# Tuning a minibinder along a strand of an M41 peptidase domain

An arginine reaches out from a helix of the target, placing a positive charge beside an exposed β-strand where a binder can dock. The target is a peptidase M41 domain-containing protein from Limimaricola cinnabarinus, and its partner here is a 63-residue minibinder. Every structure and every effect on binding described below is computed rather than measured.

Target sequence: MDLQHALDGLRPGGCAAHRERIAIHEAGHALAHHLLGITRPTAMRLTLGGGMVEVETLVETQTLAQLEARLQTLLAGRAAERMLLGDVSAGAGGGEGSDLAMATDTALRIETVFGLGGQGPLWIPGSAQHLTLDRSLAVRVRERLEAAETAAGHLLKPHLATLRRLAEKLWIEDEIEGEALERLLGEPAGLTP

Starting binder: RVRIIERRSSDGTRVTLRYDDGRAVVFLLDNRRRLRPVEPVEDIEDIRIVADFYGVDLADVLQ

The predicted pose of the binder on its target:
């Protein structure tokens, strides 16, 4: 065990730093949903096991633009962490239901099942196993994810003050919902259809 | 018209399909991407809508 690892274990703010990262991550999601306008964030919460964001959307035919916006929302937690903390936690890529896993699946579906990728109108059966078997597909999926995360960063950057306030409020109060959430986001075109 | 309400957390996602008349059907999408209704669903179209939204094979939900 090196010295830096031992010193990290002695830091009194380790739990607080973990909560701060989760709050920033969830704030990134909520703000991205709000700014993109295709989904409406309705609640945020910190729990013992992590964070939660609740969102609402109308079910309708999904276009490429809407799926790309969904990718941005899924990667916005990572983007927020990178912007405010300088690095990204494993939480975004931790399990199959994680943000990164869901984003990868969405990008794969764009390239294969939905026929919306750069290959033109073509349906291909797609699954996570195809990423290990098809290098060209894996490259296209990775490039789409990288572009979406970069776009999420650009989306959030003009609103860093809002992002910080949202994260701080969540960290202090453990939950934000309803009108309080709308006020923190600056309730512009968040009207429900 | 129908809306999807997602409550996403590190443990998985609770998905509510809600219609304009107030009828709602609830699903769980676990960390293995298994989508399952919380209660038996009378209308298979409710399952199809949610499965399509998440890219889950309808047959996998019906198992």

The binder's first strand pairs with the target's, with V2, I4, E6 and R8 making backbone hydrogen bonds to target V59, T57, V55 and V53, respectively. Salt bridges join binder R3, E6, R7, R8 and R33 to target E56, R70, E54, D99 and D105, in that order.

## Round 1: R3Y and R33G

Checked in silico, R3Y with R33G looks like a binder upgrade. On the first strand, tyrosine gives up the arginine's salt bridge to target E56 but still rests against E56 and L58, and adds T57. On the fourth strand, glycine loses the salt bridge to target D105 and only grazes that helix. Binder R8 also gains contact with target L74.

The prediction improves despite two lost salt bridges, though this round alone cannot say which mutation is responsible. Both are carried forward in the running best.

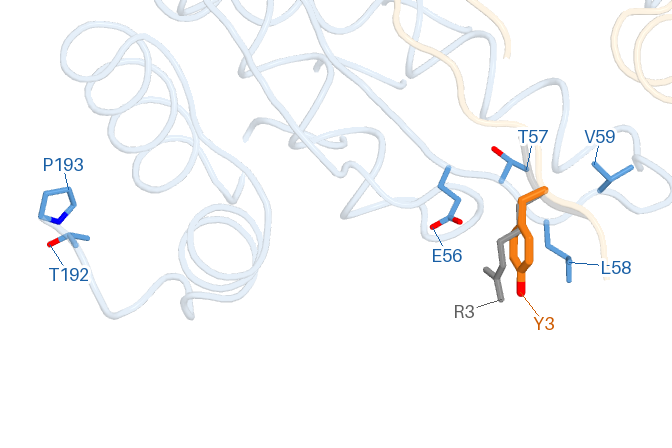
R3Y is shown near target E56, T57, L58 and V59, with the old side chain gray, the new one orange and target residues blue. In every panel, a dashed line is a polar contact in that particular model; the description keeps to bonds found in a majority of the models.

## Round 2: S9L and V56I

For S9L with V56I, the prediction is that binding worsens sharply. Binder S9, on the first strand, lightly touches target G51 and S98, while binder V56, in a loop, brushes target R109. The variant has no reliable docked position. Leucine may be too bulky for the end of the paired strand, but its effect cannot be separated from that of V56I. Neither is kept.

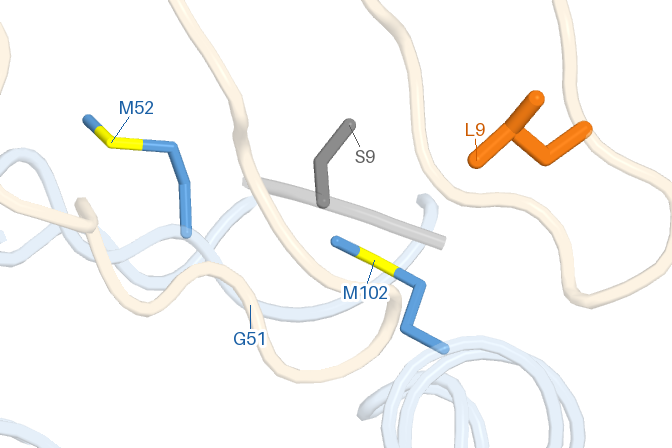
S9L is laid onto the earlier design's pose beside target G51, M52 and M102.

## Round 3: R1W and R18H

In the R1W and R18H variant, predicted recognition of the target is poorer than in the running best. The binder's terminal R1 lies against target L58, which tryptophan hardly reaches. On the second strand, R18 forms a salt bridge with target E56, whereas the shorter, mostly neutral histidine finds no steady partner. Binder F53 also leaves target T57. Any of these losses could contribute, and both arginines stay.

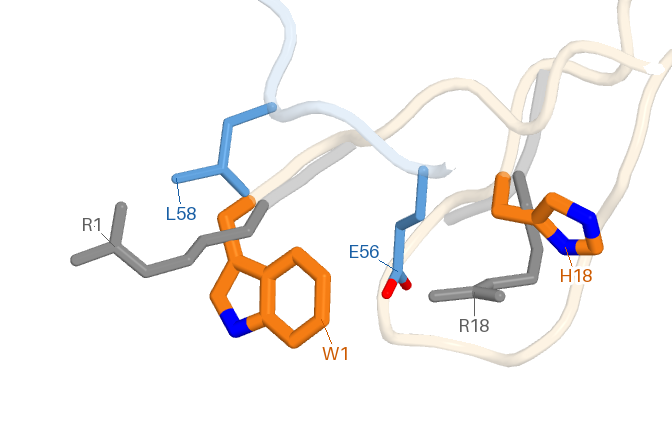
R1W and R18H appear with target E56 and L58.

## Round 4: F53L

Modelled alone, F53L looks like a binder downgrade. From the binder's first helix, F53 rests on target T57 and Q62, with a backbone hydrogen bond to Q62. Leucine only skims target Q62, R70 and R109. Contacts shift elsewhere too, with new hydrogen bonds from binder R8, N31 and D52 but less packing on target L74 and S98. The aromatic ring probably fills this space better than a smaller, branched side chain, and F53 is retained.

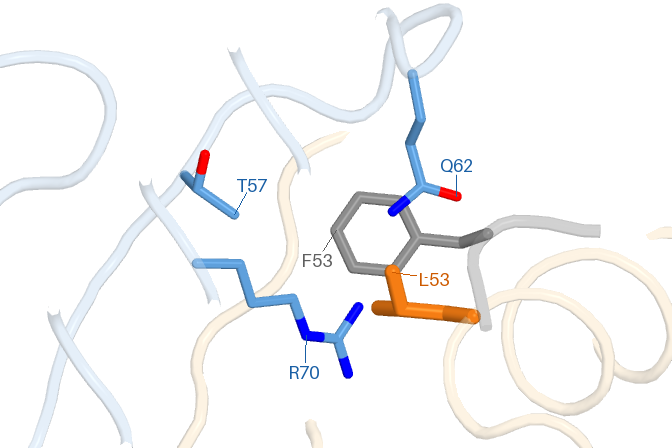
F53L is drawn among target T57, Q62 and R70.

## Round 5: Y3I and S9R

With Y3I and S9R, computed binding worsens greatly. In the running best, Y3 covers target E56, T57 and L58, and S9 sits lightly by target G51 and S98. The variant cannot be placed with confidence and is dropped. A second large residue at binder position 9 again suggests limited room, although it too arrives with another mutation.

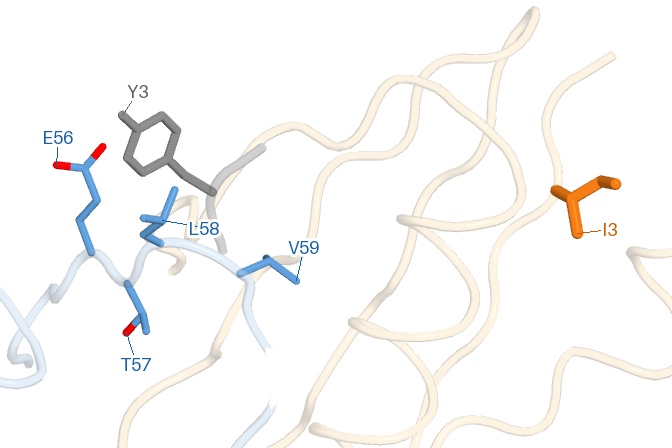
Y3I is superimposed on the earlier design's pose next to target E56, T57, L58 and V59.

## Round 6: E6D and N31T

The E6D and N31T variant is predicted to recognize the target about as well as the running best. Aspartate keeps the first strand's backbone bond to target V55 but, being one carbon shorter, loses the packing on V55 and the salt bridge to target R70. In a binder loop, N31T trades contact with target S98 for a backbone bond to E96.

Among other shifts, binder F53 moves onto target R70 and binder Y54 meets target M102, which may offset the losses. The pair is not adopted.

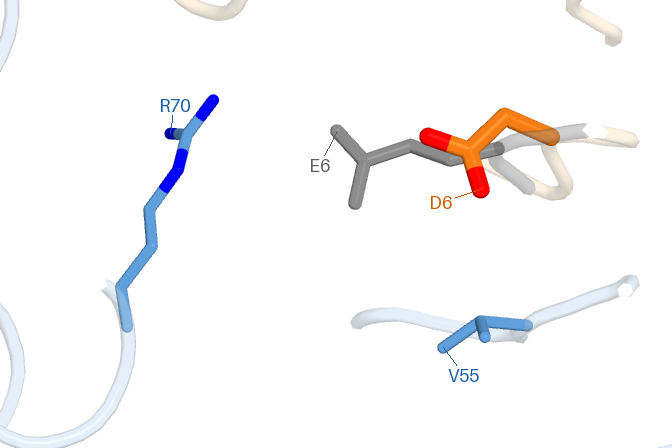
E6D is shown with target V55 and R70.

## Round 7: V2W and F53H

In silico, V2W with F53H looks like a severe downgrade. Binder V2 holds one end of the strand pairing, both bonding to and resting on target V59, while binder F53 covers target T57 and Q62. No trustworthy complex emerges for the variant. Tryptophan may crowd the strand, or the more polar histidine may be a poor substitute for phenylalanine. Both are discarded.

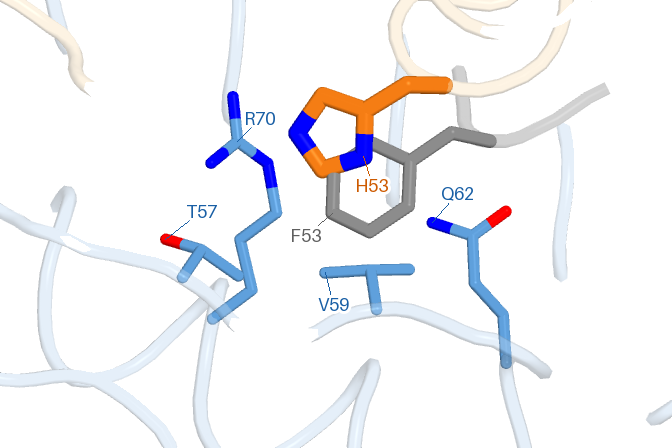
F53H appears near target T57, V59, Q62 and R70.

## Round 8: Y3R

When Y3R restores the original arginine, predicted binding holds. The salt bridge to target E56 returns and packing on E56 and L58 persists, while binder positions 3 and 53 both lose contact with target T57.

This variant differs from the start only by R33G, so the gain in round 1 probably comes mainly from the glycine. The contacts do not explain why. The running best keeps Y3.

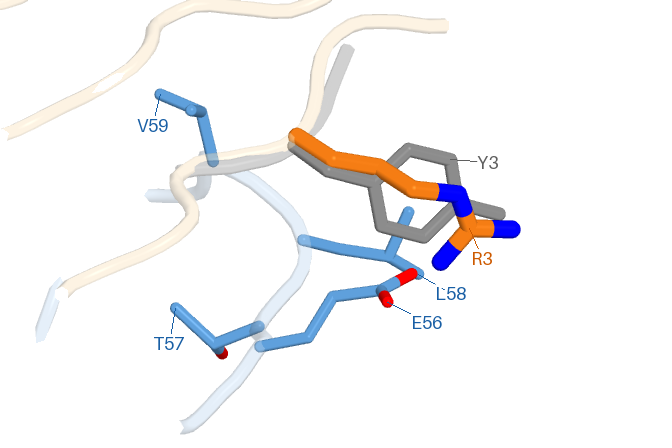
Y3R is drawn alongside target E56, T57, L58 and V59.

## Round 9: E6D and L29D

In the E6D and L29D variant, modelled recognition is far poorer than in the running best. Binder E6 ordinarily pairs with target R70, and L29, on the binder's third strand, just reaches target M102. The variant has no dependable binding geometry and is set aside. Because E6D is tolerated in round 6, albeit with another partner, suspicion falls on L29D. A charge in place of leucine could disturb the binder's fold or sit badly beside methionine.

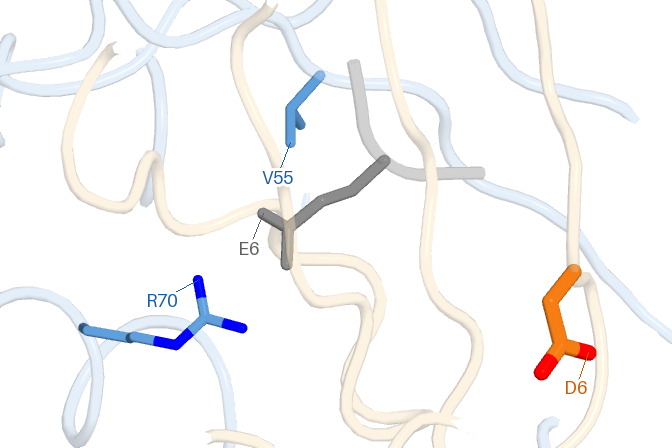
E6D is overlaid on the earlier design's pose with target V55 and R70.

## Round 10: E6Y

Checked computationally, E6Y looks like a step down. Tyrosine preserves the backbone bond and packing with target V55 but cannot form the salt bridge to target R70. Binder F53 shifts from target Q62 to R70, and packing on target L74 and S98 disappears. Round 6 loses the same bridge with no net cost, so the ring's bulk or the complete removal of negative charge may be what matters. E6 stays.

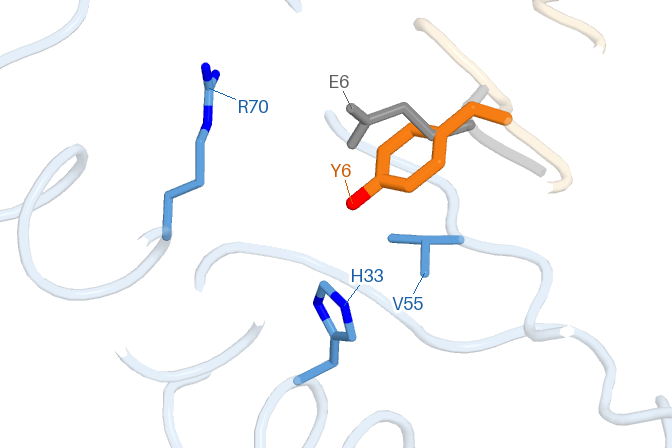
E6Y is shown among target H33, V55 and R70.

## Round 11: R18I and L29V

For R18I with L29V, binding is expected to worsen. Isoleucine cannot replace the salt bridge from binder R18 to target E56, and valine exchanges a faint contact with target M102 for a faint one with G97. Binder N31 also loses target S98. Together with round 3, this suggests that R18 is useful, though neither round isolates it. The running best is unchanged.

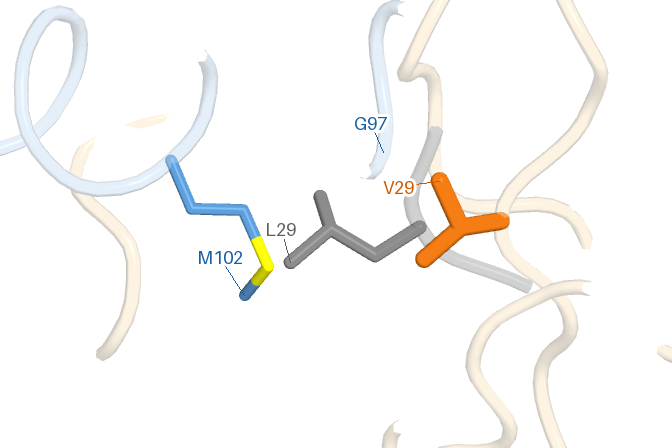
L29V appears beside target G97 and M102.

## Round 12: R8H

In the R8H variant, computed recognition is roughly equal to that of the running best. Binder R8 makes a salt bridge with target D99, hydrogen-bonds to target H29 and lies against L74 and M102. Histidine retains only the backbone bond to target V53 and the M102 contact. Those may be the interactions that count, but the contacts leave it unclear why the losses cost so little. R8 remains.

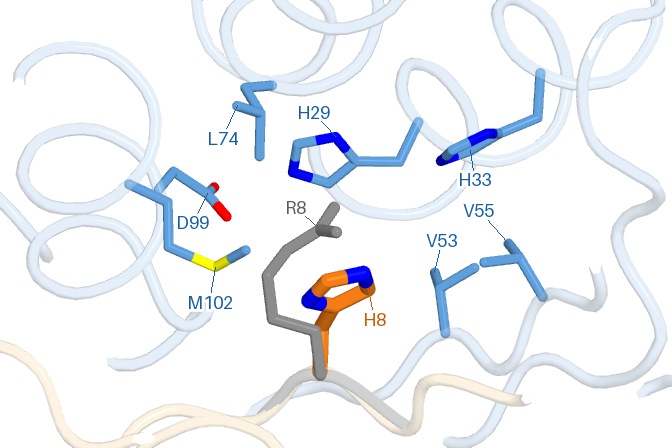
R8H is drawn with target H29, H33, V53, V55, L74, D99 and M102.

## Round 13: F53Y

Checked in silico, F53Y looks like a wash. Tyrosine reproduces phenylalanine's packing on target T57 and Q62 and its backbone bond to Q62, while binder R8 gains a hydrogen bond to target S98. Set against the leucine result, this suggests that the six-membered ring matters and the hydroxyl adds little. F53 is kept.

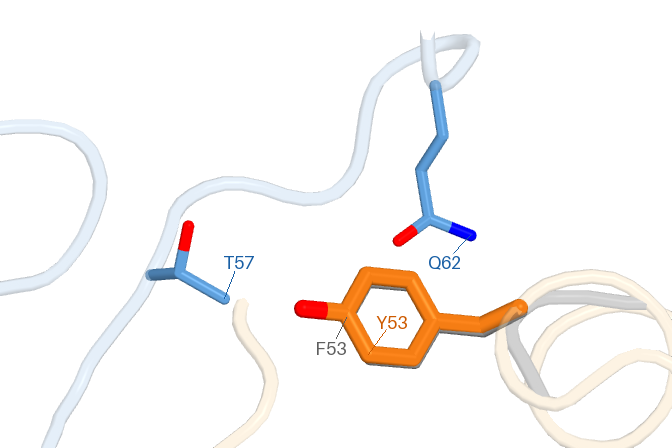
F53Y is shown next to target T57 and Q62.

## Round 14: I4R

With I4R, predicted binding improves. The first strand's backbone bond to target T57 survives, and the side chain moves from target V59 onto T57, which binder F53 vacates. Farther along, binder R8 and N31 gain hydrogen bonds to the backbone of target G97 and E96 while releasing L74 and S98, and binder L29 settles against target M102.

The new arginine lies close to target R70, where like charges should repel. Packing by its long aliphatic stem and the adjustments elsewhere may outweigh that cost. I4R joins the running best.

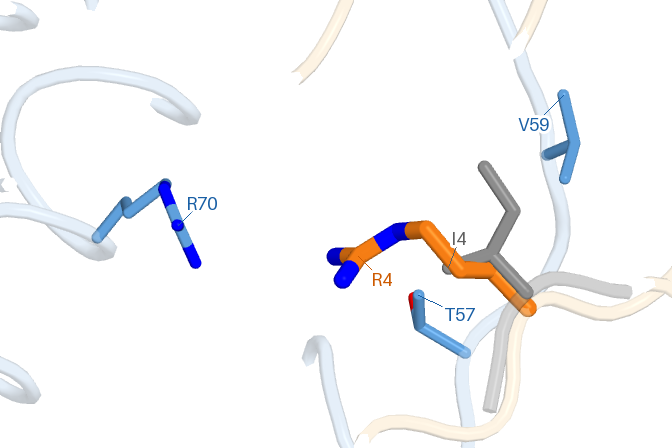
I4R appears with target T57, V59 and R70.

## Round 15: V2P and N31P

In the V2P and N31P variant, predicted recognition is much poorer than in the running best. Binder V2 and N31 make backbone hydrogen bonds to target V59 and E96, and with prolines there the model finds no convincing placement. Proline lacks an amide hydrogen and restricts backbone shape, so it could disrupt either site. Neither mutation is carried forward.

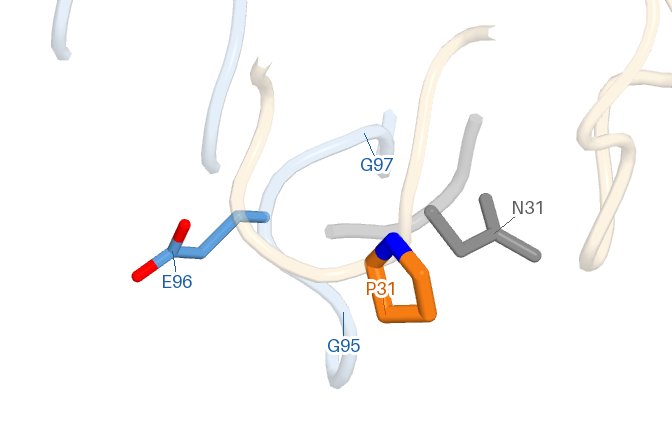
N31P is drawn beside target G95, E96 and G97.

## The resulting design

The best design overall carries R3Y, I4R and R33G. It is predicted to bind better than the start, and its interface is modelled with confidence.

Final binder: RVYRIERRSSDGTRVTLRYDDGRAVVFLLDNRGRLRPVEPVEDIEDIRIVADFYGVDLADVLQ

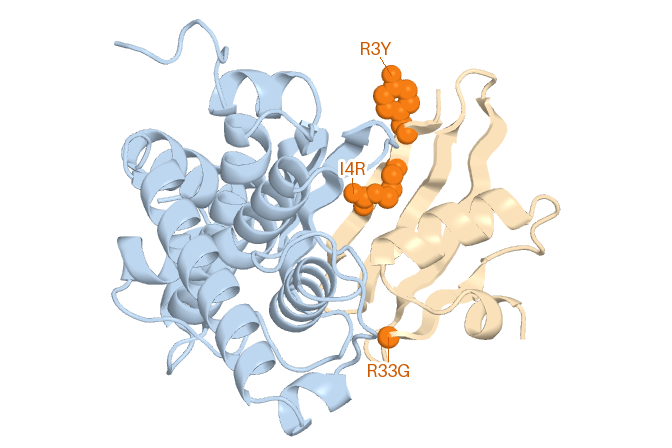
The whole final complex shows the target in pale blue and the binder in pale orange, with side chains that differ from the start as orange spheres.

## What this target wants from a binder

The predictions favor a binder strand whose positions 2, 4, 6 and 8 pair with the target backbone from V59 to V53. Along the binder, they support valine at 2, tyrosine or arginine at 3, arginine over isoleucine at 4, an acidic residue over tyrosine at 6 near target R70, and arginine or histidine at 8 against target M102. Beyond that strand, they favor phenylalanine or tyrosine at binder position 53 and glycine over arginine at 33.

Paired mutations give more tentative support to binder arginines at 1 and 18, a small residue at 9 and leucine at 29. The changes to avoid are those found in the poorest predictions: bulk at 2 or 9, histidine at 53, negative charge at 29, and proline where the backbone bonds to the target.